Antibody mutations against a DUF1090 protein

The target is a DUF1090 domain-containing protein from Pseudomonadota: MKKLSCLLVMAALASPAWADCTYPKKPGRIPDGNTATRDEMLAAQRVVKQYQADITAYLECLKAEHQAALDKDPSLSQKQKDQMTARYTQKNDAAVDEAQEVANRFNEQLRVYRAKNDK

The starting antibody Fv, numbered sequentially along each chain, is: VH: EVQLVQSGAEVKKPGSSVKVSCKASGGSFLLSAISWVRQAPGQGLEWMGVITPKYGTTNYAQKFQGRVTITADESTSTAYMELSSLRSEDTAVYYCARSSLVGPTFDSWGQGTLVTVSS VL: NFMLTQPHSVSESPGKTVTISCTRSSGSVLVYLVQWYQQRPGSAPTTVIYEGDQRPSGVPDRFSGSIDSSSNSASLTISGLKTEDEADYYCQSYDGTFRVIVFGGGTKLTVL

Predicted complex (target, then binder):
Amino acid sequence: MKKLSCLLVMAALASPAWADCTYPKKPGRIPDGNTATRDEMLAAQRVVKQYQADITAYLECLKAEHQAALDKDPSLSQKQKDQMTARYTQKNDAAVDEAQEVANRFNEQLRVYRAKNDK
Amino acid sequence: EVQLVQSGAEVKKPGSSVKVSCKASGGSFLLSAISWVRQAPGQGLEWMGVITPKYGTTNYAQKFQGRVTITADESTSTAYMELSSLRSEDTAVYYCARSSLVGPTFDSWGQGTLVTVSS
Amino acid sequence: NFMLTQPHSVSESPGKTVTISCTRSSGSVLVYLVQWYQQRPGSAPTTVIYEGDQRPSGVPDRFSGSIDSSSNSASLTISGLKTEDEADYYCQSYDGTFRVIVFGGGTKLTVL
Repeated sequence: MKKLSCLLVMAALASPAWADCTYPKKPGRIPDGNTATRDEMLAAQRVVKQYQADITAYLECLKAEHQAALDKDPSLSQKQKDQMTARYTQKNDAAVDEAQEVANRFNEQLRVYRAKNDK
Repeated sequence: EVQLVQSGAEVKKPGSSVKVSCKASGGSFLLSAISWVRQAPGQGLEWMGVITPKYGTTNYAQKFQGRVTITADESTSTAYMELSSLRSEDTAVYYCARSSLVGPTFDSWGQGTLVTVSS
Repeated sequence: NFMLTQPHSVSESPGKTVTISCTRSSGSVLVYLVQWYQQRPGSAPTTVIYEGDQRPSGVPDRFSGSIDSSSNSASLTISGLKTEDEADYYCQSYDGTFRVIVFGGGTKLTVL
């Protein structure tokens, strides 16, 4: 049971489509802390917290899918297992890095907001 | 959501060190900040420090600077707190607590680890 | 650094309403939001209010949080008091440079 997205890149190796883990939509614009209101900053914080929750769900889905793929085929070589694990690790790390970058961008604007509004 | 399970109670002699573990499950360890908070018998909550496990970045309360070391192991989703040069006044329940990367709310607490320092 | 000041104890009868204050010594409670934790004897703390006035799932709506900018304080209000509400209550806030956390001294709520 392989992901449709992998096979679409290889076009010539068509496989049946099946459900996969859906990557969450990245939040839109982060408010500028110099001009944002308190309500805008609170709303942005909520959106970023929800995005992190959605990424966490995506990471759990990836983990379950990877483990199921390893368990399903007892004929996998160690080299094949290593390649599958490398692809899983790459997706996992990319999602964590993006969620952290979004958090860092928000926290930077929050710092700007606080500096302006707590004198 | 995220569950935090701590290591068991310890009895220590003055001058020694203690290392308490905090294992996270049911969420993303790398999208968390893990704080350590202690409570002496009959006393209030006292924050000791925090780690961001992805980067290993820490910040310690001034009172514990030089005696506390907080570390994280990504592969086991476990944070550690080590307190050195123990004194009788370090007798306390030690908690770990989880917050998101964009807010300081502790949304999960470990069960607590009693550390008793006596001769 | 800053301090959070709470009353040492409060008491009230079942069915009544109690308010616990938390005053921040410097930095605005409108900017540095306050969290509230309940701790029953022998148990870990649990969140009852976060970000000034938000209630986690599973916390009864008789728990509410508020902010008073003129006194630079946050308040936890518990209406319809039940004996099970008897606990220690801590406010918590933070500093803006790093994740520096400060707790209030705690308030023992007695329900008589």

All structures and binding effects here are computed, not measured.

The first variant puts asparagine in place of light Gly27, which grazes target Asp118, and lysine in place of light Tyr32, which lies against target Arg114 and hydrogen-bonds to Asp118. Compared with the starting sequence, it is predicted to bind far more weakly. No reliable pose emerges. Lysine may be repelled by the arginine, but either mutation could be responsible.

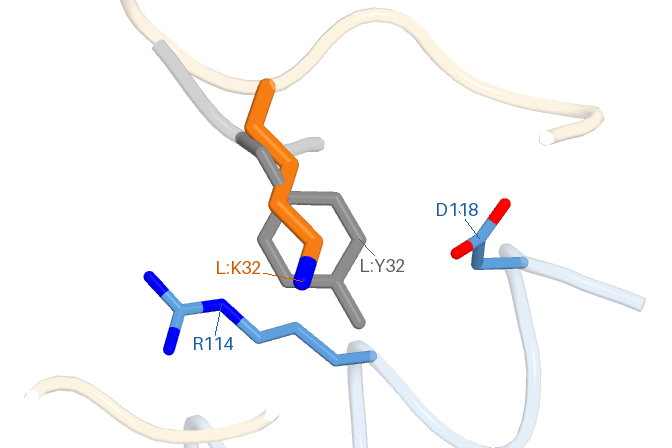
Lysine (orange) in place of light Tyr32 (gray), overlaid on the earlier pose beside target Arg114 and Asp118 (blue). In every panel, a dashed line is a polar contact in that particular model; the text goes by what most predictions agree on, which may be fewer bonds.

Next comes tyrosine in place of light Val100, which has no lasting contact with the target. In short, better binding is predicted, and this becomes the parent sequence, the best design so far and the base for further mutations. Tyrosine makes no lasting contact either. Heavy Leu31 gains target Gln100 and heavy Lys54 loses target Val96, but these shifts do not clearly explain the gain.

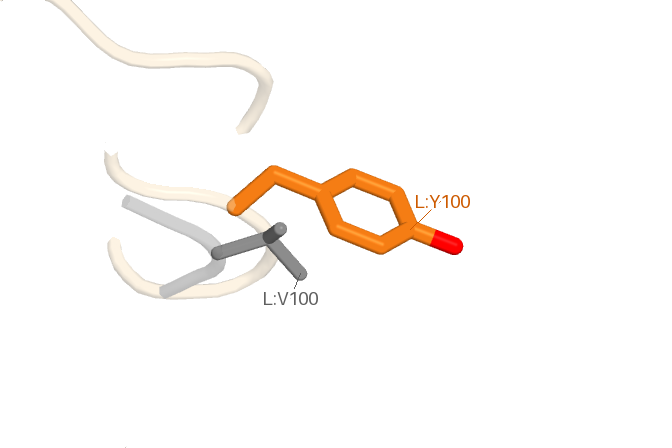
Tyrosine in place of light Val100, with no target residue close enough to show.

Tryptophan goes in place of heavy Val102, which nestles among target Val48, Lys49, Ala103 and Phe106. This form is predicted to perform far worse than the parent sequence and cannot be placed with confidence. A niche that fits valine probably has no room for a double ring.

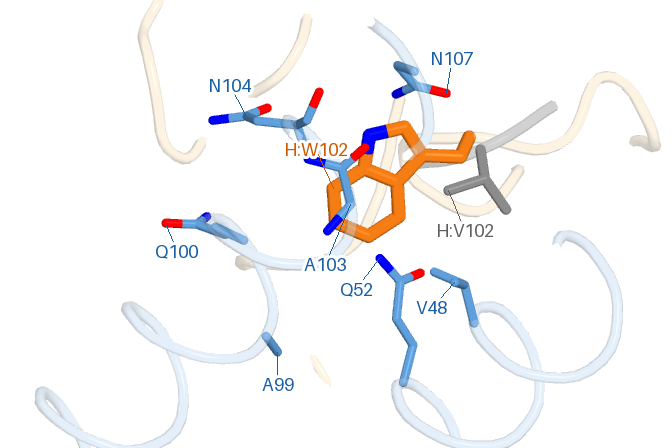
Tryptophan in place of heavy Val102, overlaid on the earlier pose near target Val48, Gln52 and Ala103.

Valine in place of heavy Leu101 is paired with glycine in place of light Tyr32. The leucine touches target Gln52, Gln100 and Ala103, and the tyrosine target Arg114 and Asp118. The computed result is a large loss in affinity. Valine keeps only a backbone hydrogen bond to target Asn107, and glycine holds nothing steadily. Lost packing at either site could account for this.

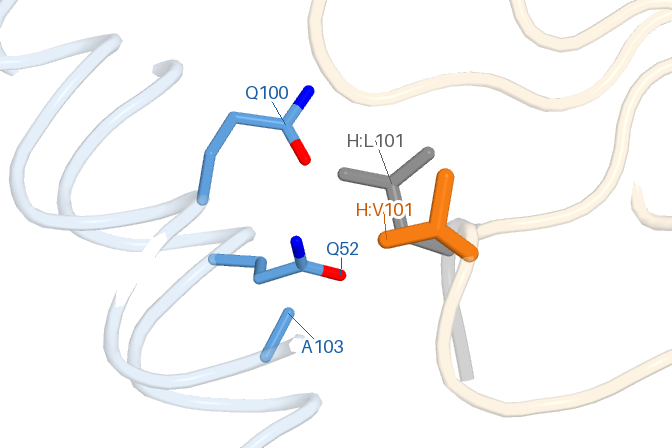
Valine in place of heavy Leu101, near target Gln52, Gln100 and Ala103.

Tyrosine is tried in place of heavy Leu31, which rests on target Ile55, Ala99 and Gln100. Here, predicted binding suffers badly, and no dependable pose is found. The longer, polar-tipped ring is probably a poor fit for this largely nonpolar helical patch.

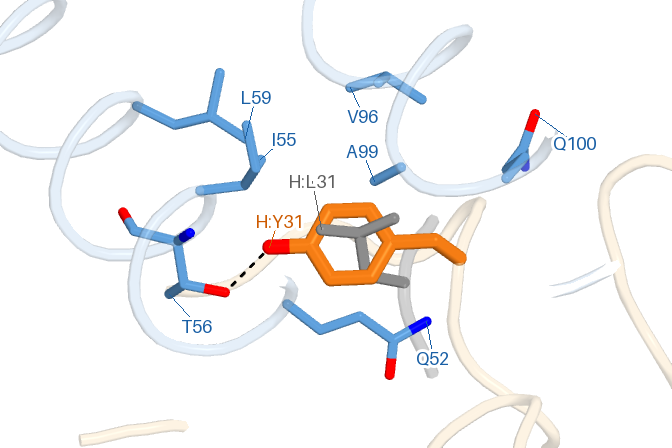
Tyrosine in place of heavy Leu31, near target Ile55, Ala99 and Gln100.

Asparagine goes in place of heavy Gly27, whose backbone hydrogen-bonds to target Glu60. Variant and parent sequence are predicted to bind about equally, so glycine stays. Asparagine trades that bond for contact with target Leu59, while heavy Leu31 loses target Gln100. The changes may roughly cancel.

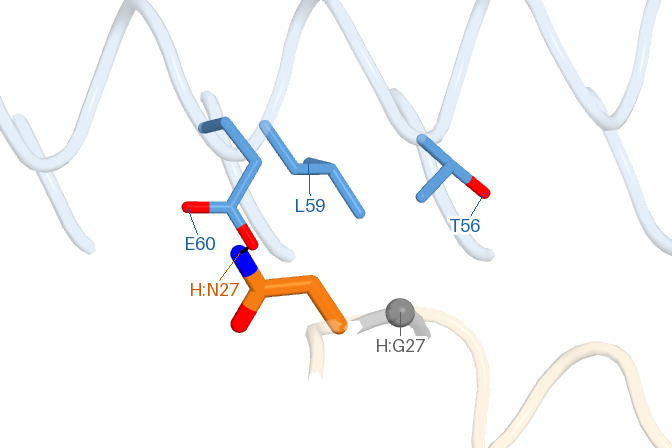
Asparagine in place of heavy Gly27, near target Thr56, Leu59 and Glu60.

The next variant has asparagine in place of heavy Lys54 and aspartate in place of light Tyr94. The lysine forms a salt bridge with target Asp97 and touches Gln100, while the tyrosine leans on target Arg114. The prediction is better binding, and both mutations join the parent sequence. Asparagine hydrogen-bonds to target Gln100, aspartate only brushes target Arg114, and light Phe98 settles against target Leu110 and Arg114. The amide pairing, a negative charge near arginine and the added packing could each contribute.

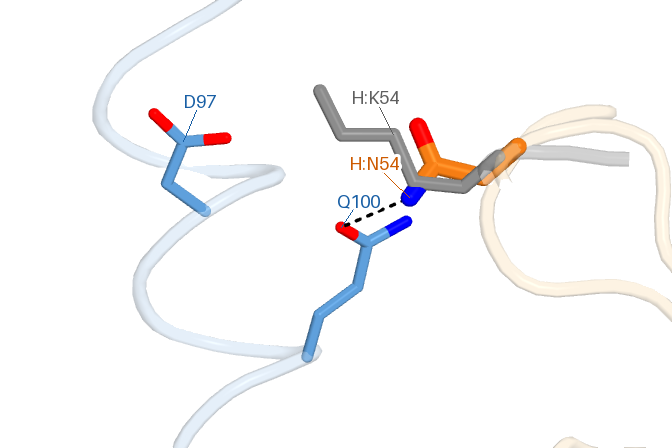
Asparagine in place of heavy Lys54, near target Asp97 and Gln100.

Leucine goes in place of heavy Tyr55, which at this stage hydrogen-bonds to target Asn104. This form is predicted to outperform the parent sequence and is carried forward. Leucine lies against target Gln100 and light Phe98 reaches target Asn107, although some contacts go, including the backbone bond from heavy Leu30 to target Gln100. A compact nonpolar side chain may suit the carbon stem of that glutamine.

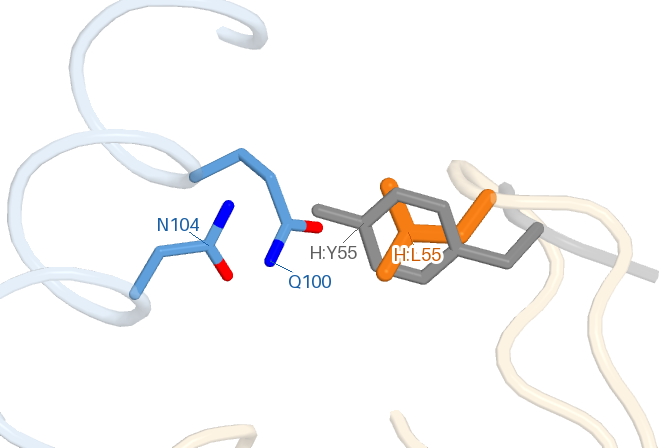
Leucine in place of heavy Tyr55, near target Gln100 and Asn104.

Valine in place of heavy Ser28, which touches target Thr56, comes with isoleucine in place of heavy Asn54, the hydrogen-bond partner of target Gln100. Modelled against the target, the variant loses affinity. Valine adds contact with target Leu59, but isoleucine only rests on Gln100, and heavy Leu55 slips off that residue. The lost hydrogen bond may outweigh the added nonpolar contact.

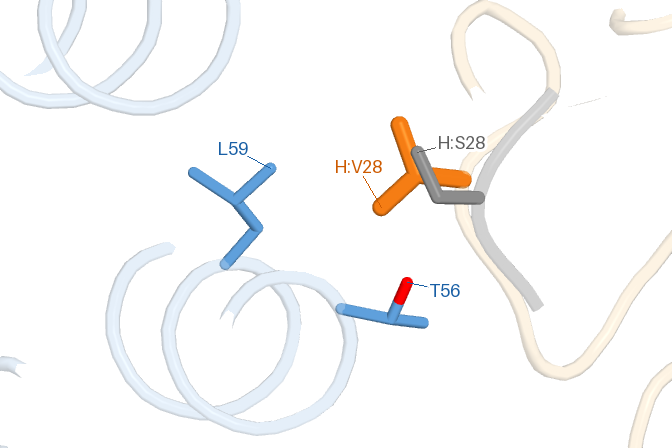
Valine in place of heavy Ser28, near target Thr56 and Leu59.

Another variant puts serine in place of heavy Asn54, bonded to target Gln100, and glutamine in place of heavy Gly103, which skims target Gln45. With this pair, predicted binding suffers. Serine keeps the hydrogen bond, but heavy Leu55 loses its packing, and backbone bonds vanish from heavy Val102 to target Gln45 and from light Gly96 to target Arg114. Serine may be an incomplete substitute, or glutamine may disturb the CDR-H3 loop.

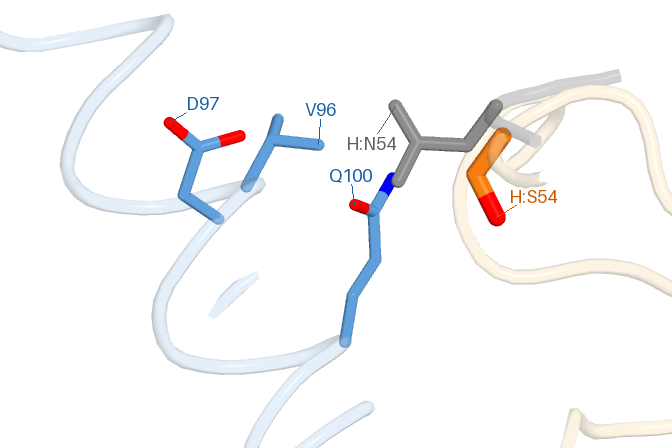
Serine in place of heavy Asn54, near target Val96, Asp97 and Gln100.

Serine goes in place of heavy Leu31, which covers target Ile55 and Ala99, and leucine in place of light Tyr32, which holds target Arg114 and Asp118. Against the parent sequence, the variant is expected to bind far more weakly, and its pose is uncertain. A small polar serine would plausibly leave the nonpolar patch uncovered, though this variant cannot separate the two mutations.

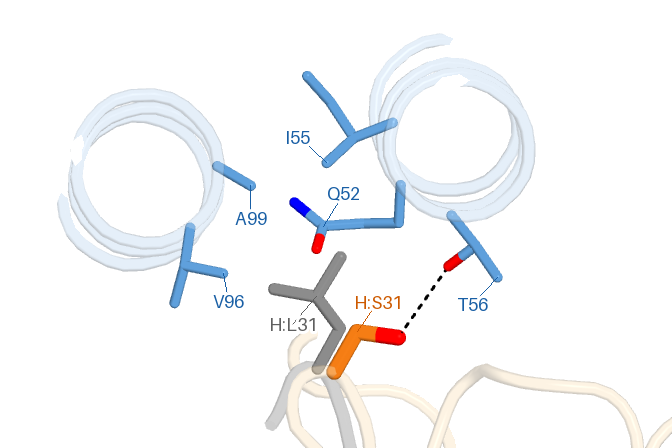
Serine in place of heavy Leu31, near target Ile55, Val96 and Ala99.

Leucine in place of light Tyr32 returns, now with leucine in place of light Gly96. Both old residues contact target Arg114, the glycine through a backbone hydrogen bond. In brief, little change is predicted, and neither is kept. Both leucines lie against Arg114, and light Leu96 also reaches target Asp118. This points toward heavy Ser31 as the previous variant's problem, although light Leu96 may be compensating here for the missing tyrosine.

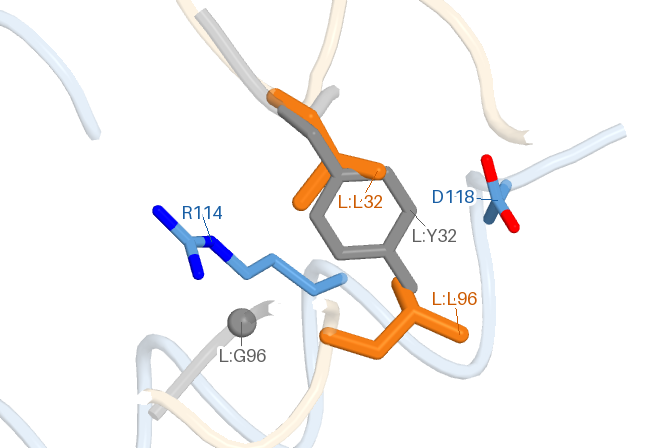
Leucines in place of light Tyr32 and Gly96, near target Arg114 and Asp118.

Asparagine is tried in place of heavy Thr52, which has no consistent target contact. This form is predicted to perform on a par with the parent sequence, so threonine stays. Asparagine merely grazes target Gln100, probably too lightly to help, and light Phe98 loses target Arg114.

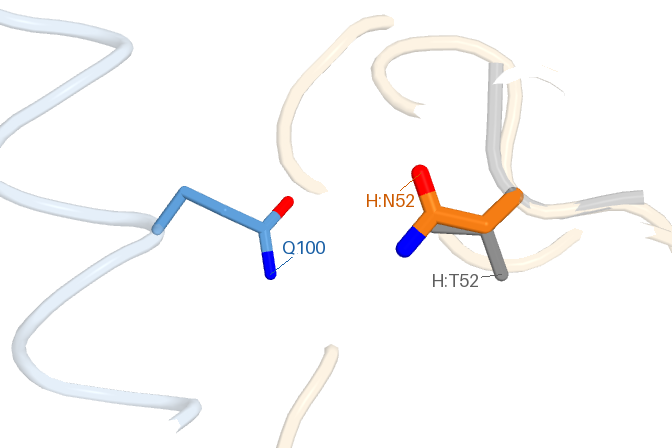
Asparagine in place of heavy Thr52, near target Gln100.

Leucine alone goes in place of heavy Asn54, which hydrogen-bonds to target Gln100. The computed result is a loss in affinity. Leucine touches target Val96 and Gln100 but cannot make that bond, while heavy Leu55 loses target Gln100 and light Phe98 loses target Asn107 and Arg114. Heavy Leu55 also slips in the isoleucine and serine variants, suggesting that asparagine both supplies a polar partner and lets its neighbor pack.

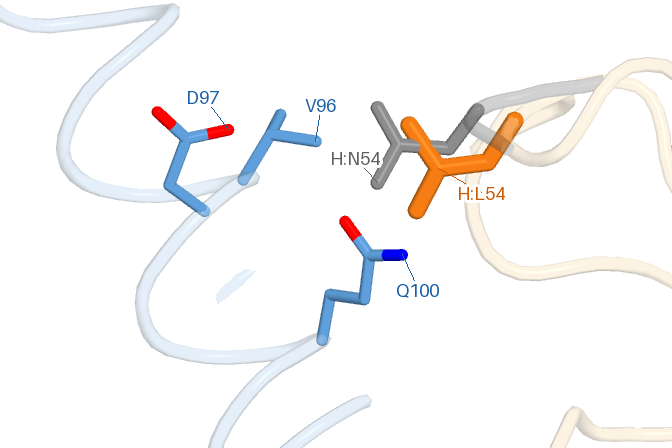
Leucine in place of heavy Asn54, near target Val96, Asp97 and Gln100.

Arginine in place of heavy Ala33, which makes no stable target contact, is paired with methionine in place of light Gly96, whose backbone bonds to target Arg114. Predicted binding improves, and both enter the parent sequence. Arginine just reaches target Asn107, and methionine holds no steady contact. Light Thr97 gains target Asn107, while light Phe98 loses target Arg114. These contacts do not explain the gain, and neither mutation can be credited alone.

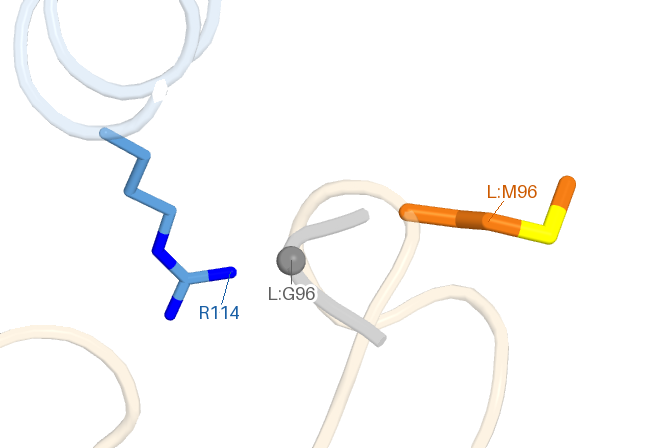
Methionine in place of light Gly96, near target Arg114.

Histidine goes in place of light Val31, which touches target Arg114 and Asn117, and glutamine in place of light Thr97, which touches target Asn107. The variant is predicted to bind about as well as the parent sequence, which is retained. Histidine hydrogen-bonds with target Tyr113, Arg114 and Asn117, and glutamine spreads over target Asn107, Leu110 and Arg111 and bonds to Arg114. The cost of stripping water from these polar groups may offset the extra contacts.

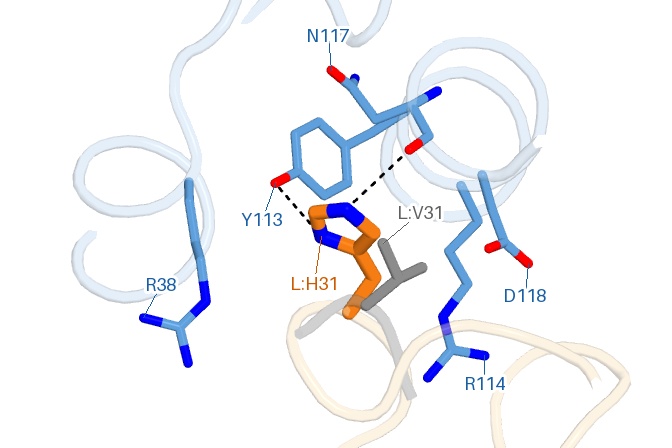
Histidine in place of light Val31, near target Tyr113, Arg114 and Asn117.

The best design overall, predicted to bind far better than the start and with a confidently modelled interface, carries heavy Arg33, Asn54 and Leu55 with light Asp94, Met96 and Tyr100: VH: EVQLVQSGAEVKKPGSSVKVSCKASGGSFLLSRISWVRQAPGQGLEWMGVITPNLGTTNYAQKFQGRVTITADESTSTAYMELSSLRSEDTAVYYCARSSLVGPTFDSWGQGTLVTVSS VL: NFMLTQPHSVSESPGKTVTISCTRSSGSVLVYLVQWYQQRPGSAPTTVIYEGDQRPSGVPDRFSGSIDSSSNSASLTISGLKTEDEADYYCQSDDMTFRYIVFGGGTKLTVL

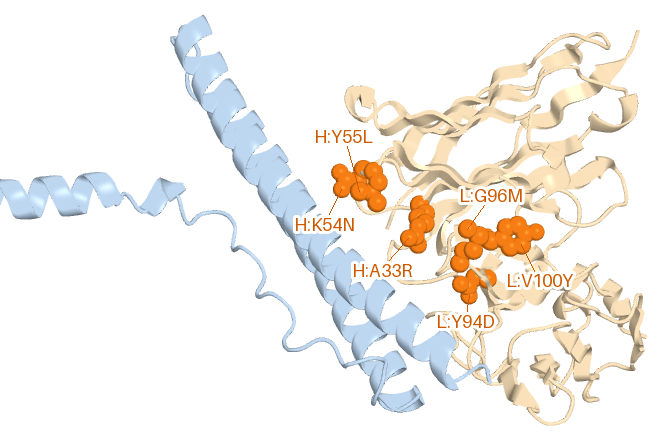
The final complex, with the target pale blue, the antibody pale orange and the mutated side chains as orange spheres.

On this helical target, the predictions favor medium-sized aliphatic side chains at the heart of the interface: heavy Leu31 on target Ile55 and Ala99, heavy Leu101 on target Ala103, and heavy Val102 among target Val48, Lys49, Ala103 and Phe106. At target Gln100, they favor a hydrogen-bonding amide, heavy Asn54, beside nonpolar heavy Leu55. Around target Arg114, they favor a side chain that can pack at light position 32, either tyrosine or, in one pairing, leucine. Acidic residues complete the final model, with salt bridges from light Asp94 to target Arg114 and from light Glu51 to target Lys49.

The predictions argue against large aromatics at heavy 31 and 102 and against nonpolar replacements at heavy 54. Paired mutations also caution, less firmly, against shrinking heavy 31 or 101 and against lysine or glycine at light 32. Positions with little direct contact, such as light 100, can still raise predicted affinity, while extra contacts alone do not ensure a gain.